Residue replacements in a minibinder against a UBC core domain-containing protein

The target is a eukaryotic UBC core domain-containing protein, possibly one domain of it: MTDVTLYGPPDTDYSGGLFIAILTFTKDYPFEPPTMCFQSRMWHPNIYKDGKVCISILHKPEEDDMGYEHIDERWSPAQSVHSVLLSVIGMLGSPNDESPANVDAAKMLREDRKAYKREVQRCVERSLEM

The starting binder is a 77-residue minibinder: QQVEEIEKFIKIFDPDGTLTYRFEPLSKNIYVLKIRNKNGTTVDFIFVSESDTKKGRVYTRDDLSPLRRVLERLRKR

Predicted starting complex, target first:
Amino acid sequence: MTDVTLYGPPDTDYSGGLFIAILTFTKDYPFEPPTMCFQSRMWHPNIYKDGKVCISILHKPEEDDMGYEHIDERWSPAQSVHSVLLSVIGMLGSPNDESPANVDAAKMLREDRKAYKREVQRCVERSLEM
Amino acid sequence: QQVEEIEKFIKIFDPDGTLTYRFEPLSKNIYVLKIRNKNGTTVDFIFVSESDTKKGRVYTRDDLSPLRRVLERLRKR
């Protein structure tokens, strides 16, 4: 089963949140990556507004339209759920605003860090209400 | 140490032993706590440990409120 609750890492703007996400696997797993979608409201450059996570490990090397160069690792059958979870935790601490899934969050992070932190804090608070 | 505190907390929360659980390390300081209720529903709780030594912060009852919320949600399912 694929229900995940991520406790917002300390030393990130997401600290203290209880973010619920669902990992979905196709019959082609592990040759295809899972998808990961936050059910909790999230505000992050690499998470679509509907909650879908957009990071390189969730994309096969042949699907290179995401703008990920040779910096970040892509999906392979040797990857695991643990690899995905580690990558998501890293994503929360080091957002990638070069190829954002949420353009508004990326712009806010670049241009108004206080506003970004406030939106994230609202997400943290909402995550604790559920 | 932190694992031991979490286990004590779960035992207090669930004295009848209706929940089963185990810890899986993701990395040196990151863990998955896998919890299953009596209906077979599971939750993977992922957290960063602030301490892996004797010098780490000790979780108090208030520090475990995030885990309490997870357990409460799971109990309802």

All structures and changes in binding described here are computed predictions, not laboratory measurements.

Round 1 makes the replacements L26H, D44L, P66M and R69Q in the binder, which then ranks far worse. In the starting design, loop residue Leu26 rests against target His82, Leu85 and Leu86, while Asp44, in the third strand, forms backbone hydrogen bonds with target Asp3 and Thr5. From the binder's second helix, Pro66 contacts target Tyr7 and Leu18, and Arg69 contacts target Leu18 and Leu128. The variant cannot be placed reliably on the target, so no single replacement can be blamed. The starting design remains the template, meaning the best design so far, on which each round builds.

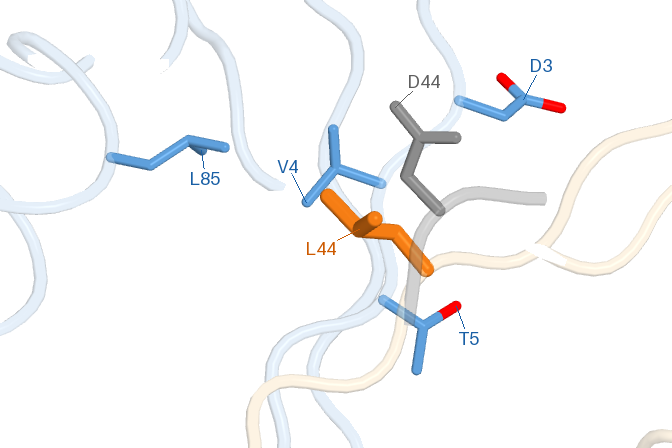
D44L laid onto the template's pose near target Asp3, Val4, Thr5 and Leu85, with the old side chain gray, the new one orange and target residues blue. Here and below, any dashes link polar atoms that lie close in one sampled model; the text goes by what most predictions agree on, which may be fewer bonds.

Round 2 combines V43L, I46A, E50P and R73K, and the modelled interaction gets weaker. Binder Val43 and Glu50 only graze the target, but Ile46 nestles against target Val4, Leu6 and Leu85, and Arg73 hydrogen-bonds to the backbone of target Ser127 and Met130. Alanine offers less hydrophobic surface and lysine fewer hydrogen-bond donors. Either could matter, but the new contacts are uncertain.

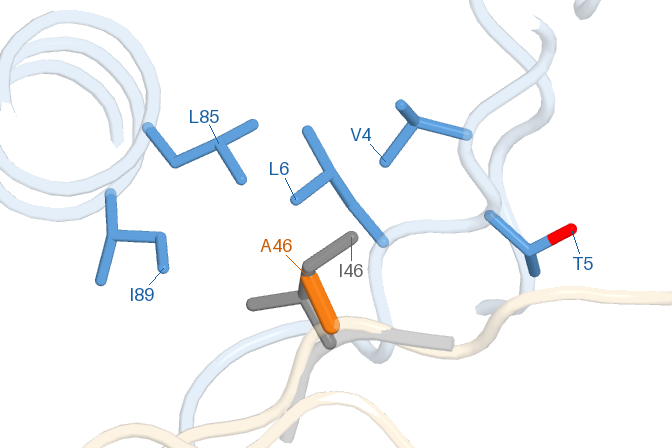
I46A beside target Val4, Leu6, Leu85 and Ile89.

In round 3, E24A and F45L have a negative predicted effect. Glu24, in the template's first strand, hydrogen-bonds to target His82, while Phe45 lies across target Thr5, Tyr7 and Leu18. The variant has no dependable binding geometry, perhaps because it gives up both a polar group and a broad aromatic face.

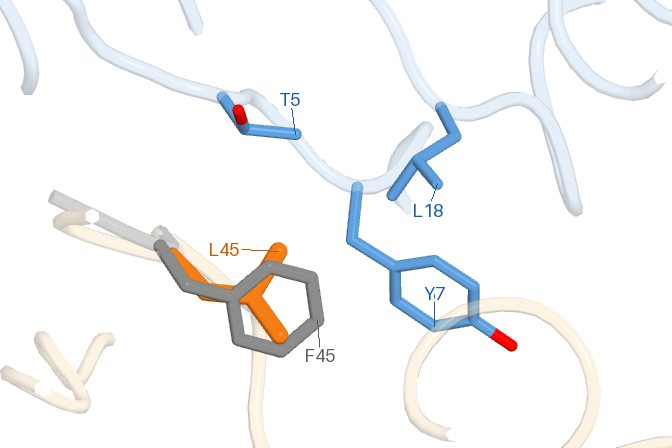
F45L with target Thr5, Tyr7 and Leu18.

Round 4 tests V48A alone, and the design ranks lower. Val48, in the binder's third strand, leans on Pro9 and Pro10 in a target loop. Proline rings make good nonpolar partners, and alanine is probably too short to cover them, although the variant's placement is unresolved.

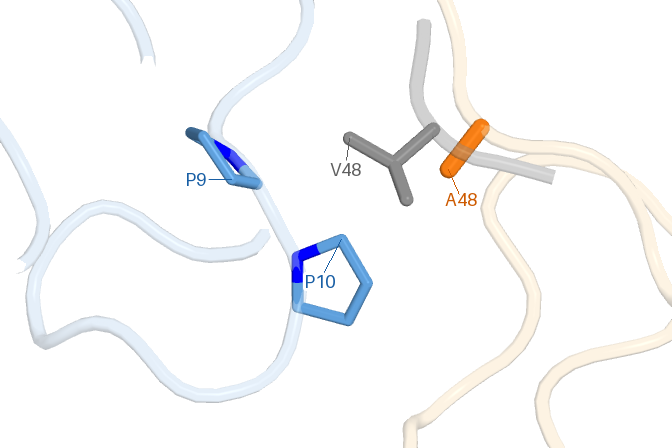
V48A next to target Pro9 and Pro10.

With E24R and P25F in round 5, the modelled interface deteriorates. Arginine cannot accept a hydrogen bond from target His82 as glutamate can, and phenylalanine adds bulk where binder Pro25 only brushes that histidine. No trustworthy arrangement emerges to show which matters more.

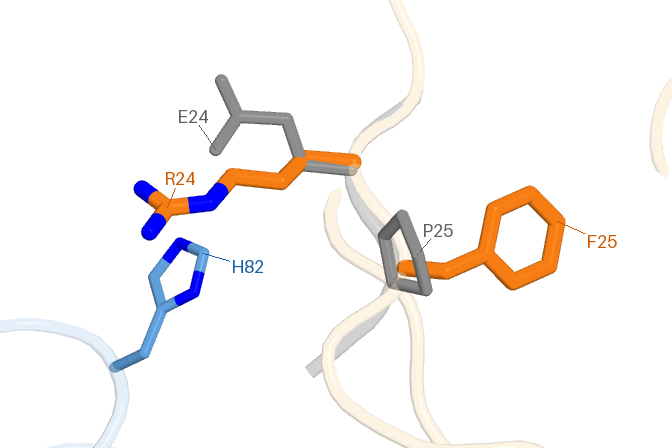
E24R and P25F laid onto the template's pose near target His82.

Round 6 pairs F45I with V70I and ranks worse. Binder Phe45 and Val70 both reach target Leu18, one from the strand and the other from the second helix. The replacements keep these positions hydrophobic, which suggests that shape matters too, but the prediction does not settle on new contacts.

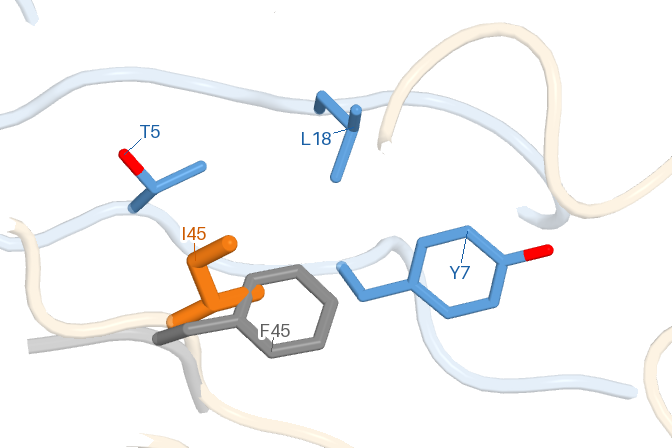
F45I facing target Thr5, Tyr7 and Leu18.

Round 7 introduces F45Y and P66S, and the predicted effect is negative. Both original binder residues touch target Tyr7 and Leu18, and both replacements bring a hydroxyl toward that largely nonpolar patch. Serine also frees a backbone that proline restrains. With the variant's position in doubt, these effects cannot be separated.

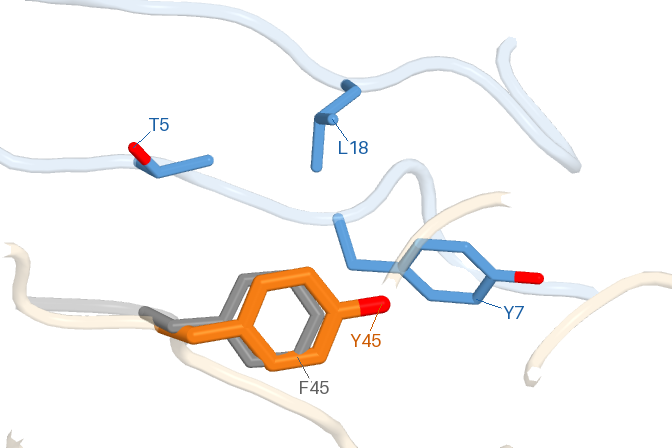
F45Y alongside target Thr5, Tyr7 and Leu18.

P66V is the only replacement in round 8, and the modelled interaction gets much weaker. The binder loses its well-defined placement, in which Pro66 sits against target Tyr7 and Leu18. Valine is also nonpolar, but it branches right next to the backbone, so it may crowd a spot where the helix approaches the target closely.

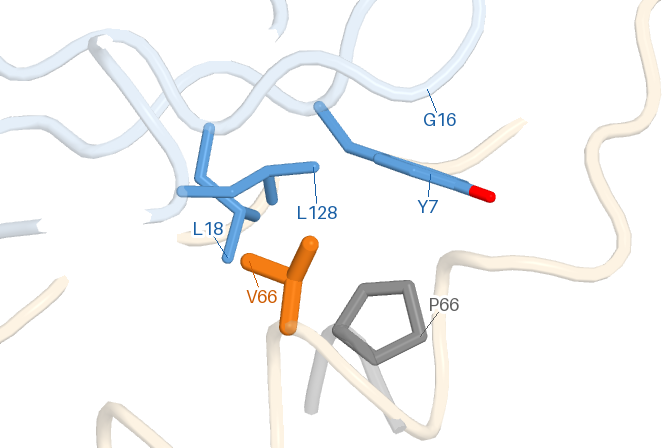
P66V laid onto the template's pose among target Tyr7, Gly16, Leu18 and Leu128.

Round 9 brings E24R, I46V, G56Y and R69K, and the design ranks far lower. The replacements alter the binder's hydrogen-bond partner for target His82, shorten the side chain facing target Leu6 and Leu85, and remove the arginine that bonds to the backbone of target Leu128. Binder Gly56 has no consistent target contact. The variant yields no credible complex, so the cause stays open.

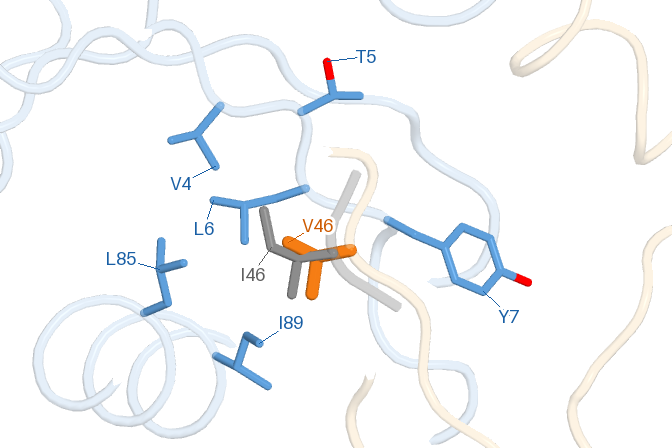
I46V near target Val4, Leu6, Leu85 and Ile89.

In round 10, V70Q makes the modelled interface deteriorate. Binder Val70 provides a compact hydrophobic contact with target Leu18. Glutamine's position is uncertain, but its longer, polar side chain would plausibly shed water there without finding a hydrogen bond in return.

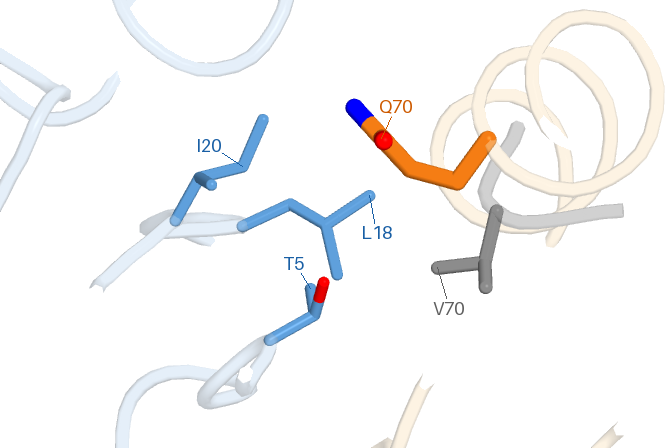
V70Q with target Thr5, Leu18 and Ile20.

Round 11 joins I30L to R73K, with a strongly negative predicted effect. Ile30, in the binder's second strand, touches target Ile89, and Arg73 bonds to the backbone at the end of the target chain. Both replacements look conservative, yet the binder no longer docks convincingly, and the old contacts do not explain so large a drop. The starting design is still the template.

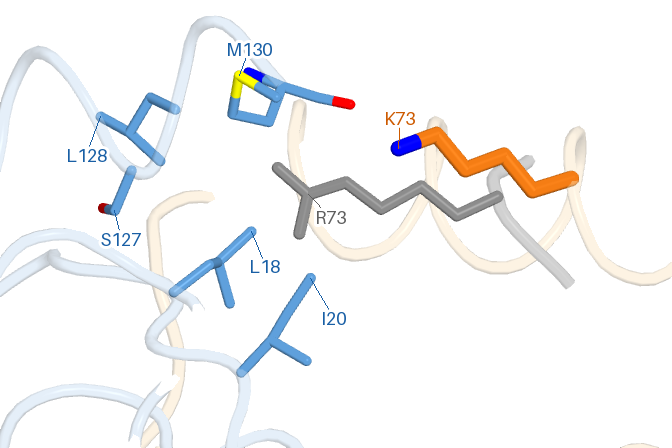
R73K laid onto the template's pose near target Ile20, Ser127, Leu128 and Met130.

Round 12 makes L26I and D44I, and the design ranks far better. Binder Ile44 keeps the backbone hydrogen bonds to target Asp3 and Thr5 and adds side-chain packing against target Thr2 and Val4. Isoleucine favors strands and removes a negative charge near target Asp3, so it may reinforce the pairing between binder and target strands. Binder Ile26 retains target His82 and Leu86 but lets go of Leu85. Nearby, binder Ile46 trades target Val4 for Ile89, which binder Ile30 releases. The contacts point toward position 44, but neither replacement is tested alone. Both enter the template.

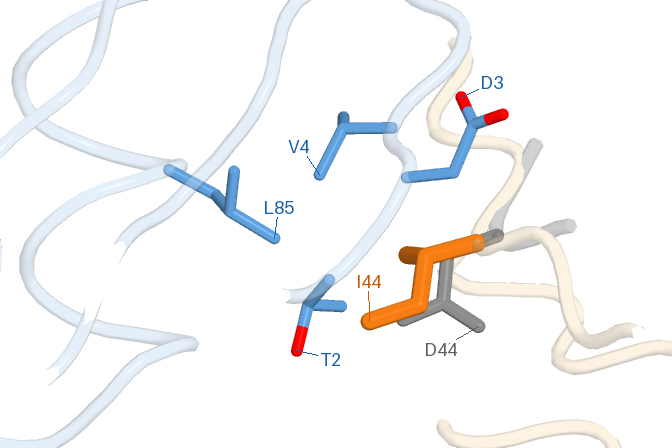
D44I beside target Thr2, Asp3, Val4 and Leu85.

Round 13 tries I44L and F45Y, and the ranking is essentially unchanged. Binder Leu44 reproduces the packing with target Thr2 and Val4 and the backbone bonds, while Tyr45 meets target Thr5 and Tyr7 as phenylalanine does. Both seem tolerated here, hinting that the accompanying replacements, or the older template, account for rounds 1 and 7. The template keeps Ile44 and Phe45.

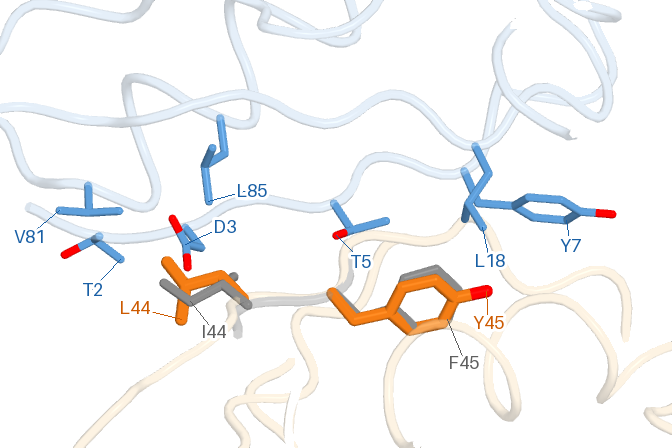
I44L and F45Y with target Thr2, Thr5, Tyr7, Leu18 and Leu85.

With E24Q and Y59F in round 14, the modelled interaction gets stronger. Binder Gln24 loses the hydrogen bond to target His82 and now only skims it, while binder Ser27 gains contact with target Leu86. Position 59, in the binder's second helix, has no steady target contact before or after. The contacts therefore explain little, though the His82 hydrogen bond appears dispensable. Both replacements are carried forward.

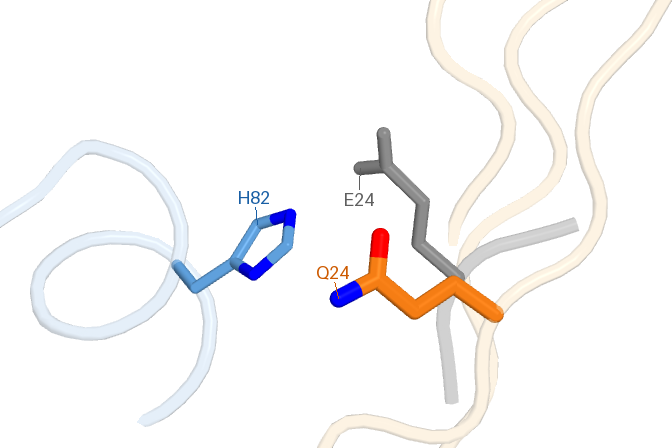
E24Q next to target His82.

Round 15 tests D63L alone, and the modelled interface improves. Asp63, in the binder's second helix, makes no lasting contact with the target, whereas leucine settles against target Tyr7. Covering that aromatic ring with a nonpolar side chain is the likely benefit. Meanwhile, binder Gln24 comes to rest on target His82, and binder Phase45 loses target Leu18. Leu63 joins the template.

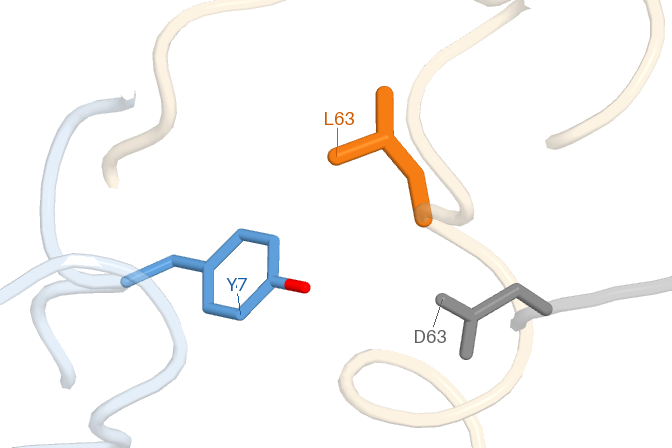
D63L near target Tyr7, with the previous binder laid onto the new pose.

Round 16 applies I46A and R73K, and the design ranks lower. Binder Ala46 preserves the backbone hydrogen bonds to target Thr5 and Tyr7 but gives up packing with target Leu6, Leu85 and Ile89, the last of which binder Ile30 picks up. Binder Arg73 lies against target Ile20 in this template, whereas lysine scarcely reaches Ile20 or Met130. Either loss could be responsible, and neither replacement is kept.

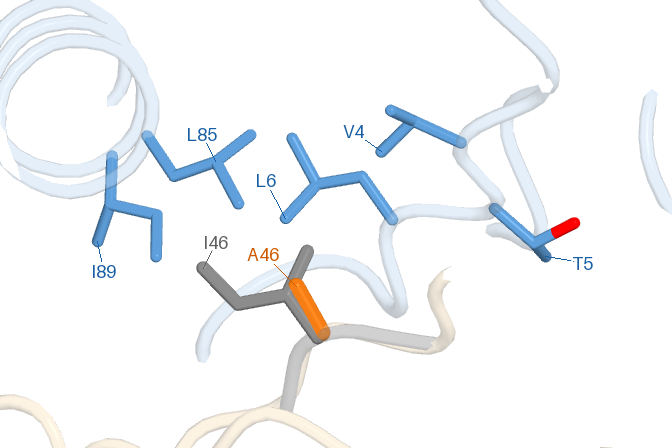
I46A facing target Val4, Thr5, Leu6, Leu85 and Ile89.

Round 17 combines I30A, V43L, I46A and P66A, and the predicted effect is positive. Binder Ala46 again keeps only its backbone bonds, Ala30 largely withdraws from target Leu86, and Leu43 stays peripheral. Binder Ala66 holds proline's contacts with target Tyr7 and Leu18. Elsewhere, binder Val48 gains target Ile89 and Lys55 forms a salt bridge with target Asp11, although binder Glu50 also nears that like-charged aspartate and Arg69 loses target Leu18.

The smaller side chains may let the binder reseat itself, but none can take individual credit. Since I46A is accommodated here, suspicion in rounds 2 and 16 shifts toward R73K, which also features in round 11. All four of this round's replacements pass into the template.

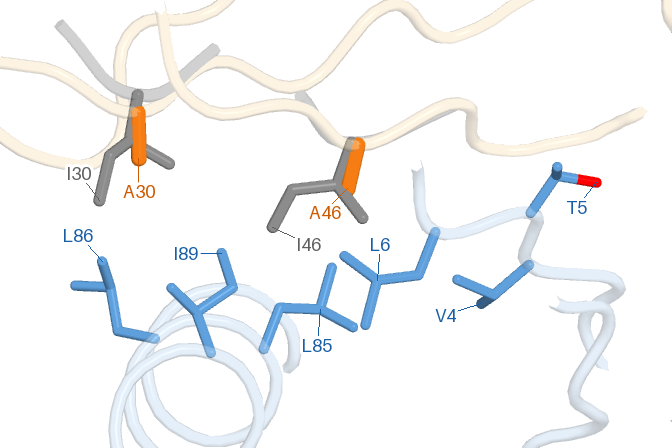
I46A and I30A near target Val4, Leu6, Leu85, Leu86 and Ile89.

Round 18 makes I44A, D62Y, L63F and R69Y, and the modelled interface deteriorates sharply. Alanine cuts back the binder side chain that covers target Thr2 and Val4, and Tyr69 replaces the arginine bonded to the backbone of target Leu128. Positions 62 and 63 both acquire large rings near target Tyr7, which binder Asp62 hardly touches and Leu63 already covers. Lost contacts and crowding are both plausible, but there is no reliable complex to inspect. The template stands.

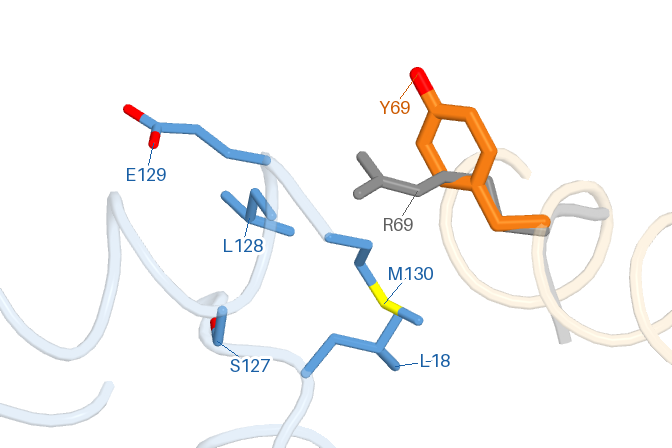
R69Y laid onto the template's pose near target Leu18, Ser127, Leu128, Glu129 and Met130.

The best design overall comes from round 17. It carries E24Q, L26I, I30A, V43L, D44I, I46A, Y59F, D63L and P66A, ranks far higher than the start, and has a confidently predicted interface.

Its sequence is: QQVEEIEKFIKIFDPDGTLTYRFQPISKNAYVLKIRNKNGTTLIFAFVSESDTKKGRVFTRDLLSALRRVLERLRKR

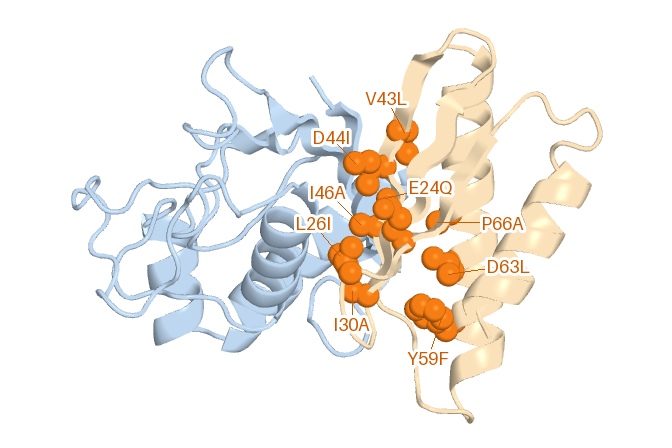
The final complex, with the target pale blue, the binder pale orange and side chains that differ from the start as orange spheres.

Against this target, the predictions favor a binder strand that pairs with the backbone of target Asp3, Thr5 and Tyr7 through positions 44 and 46. Along that strand, they prefer isoleucine or leucine at 44 against target Thr2 and Val4, an aromatic ring at 45, and valine over alanine at 48 against target Pro9 and Pro10. Binder position 46 can be small, at least alongside the other replacements of round 17.

They also favor nonpolar cover for target Tyr7 and Leu18. In the final binder, Phe45, Phe47, Leu63, Ala66 and now Phe59 surround the tyrosine, while Ala66 and Val70 meet the leucine. Of these, only Leu63 is a gain shown in isolation. At the edges, binder Gln24, Ile26 and Ser27 rest on the target helix at His82 and Leu86, and binder Arg69 and Arg73 engage target Leu128 and Met130. Binder Lys55 and Arg77 form salt bridges with target Asp11 and Asp3, respectively.

The clearest things to avoid in the binder, each unfavorable by itself in the starting design, are alanine at 48, valine at 66 and glutamine at 70. The predictions also lean toward keeping arginine at 69 and 73, since every variant that replaces either ranks lower, though always with other replacements present.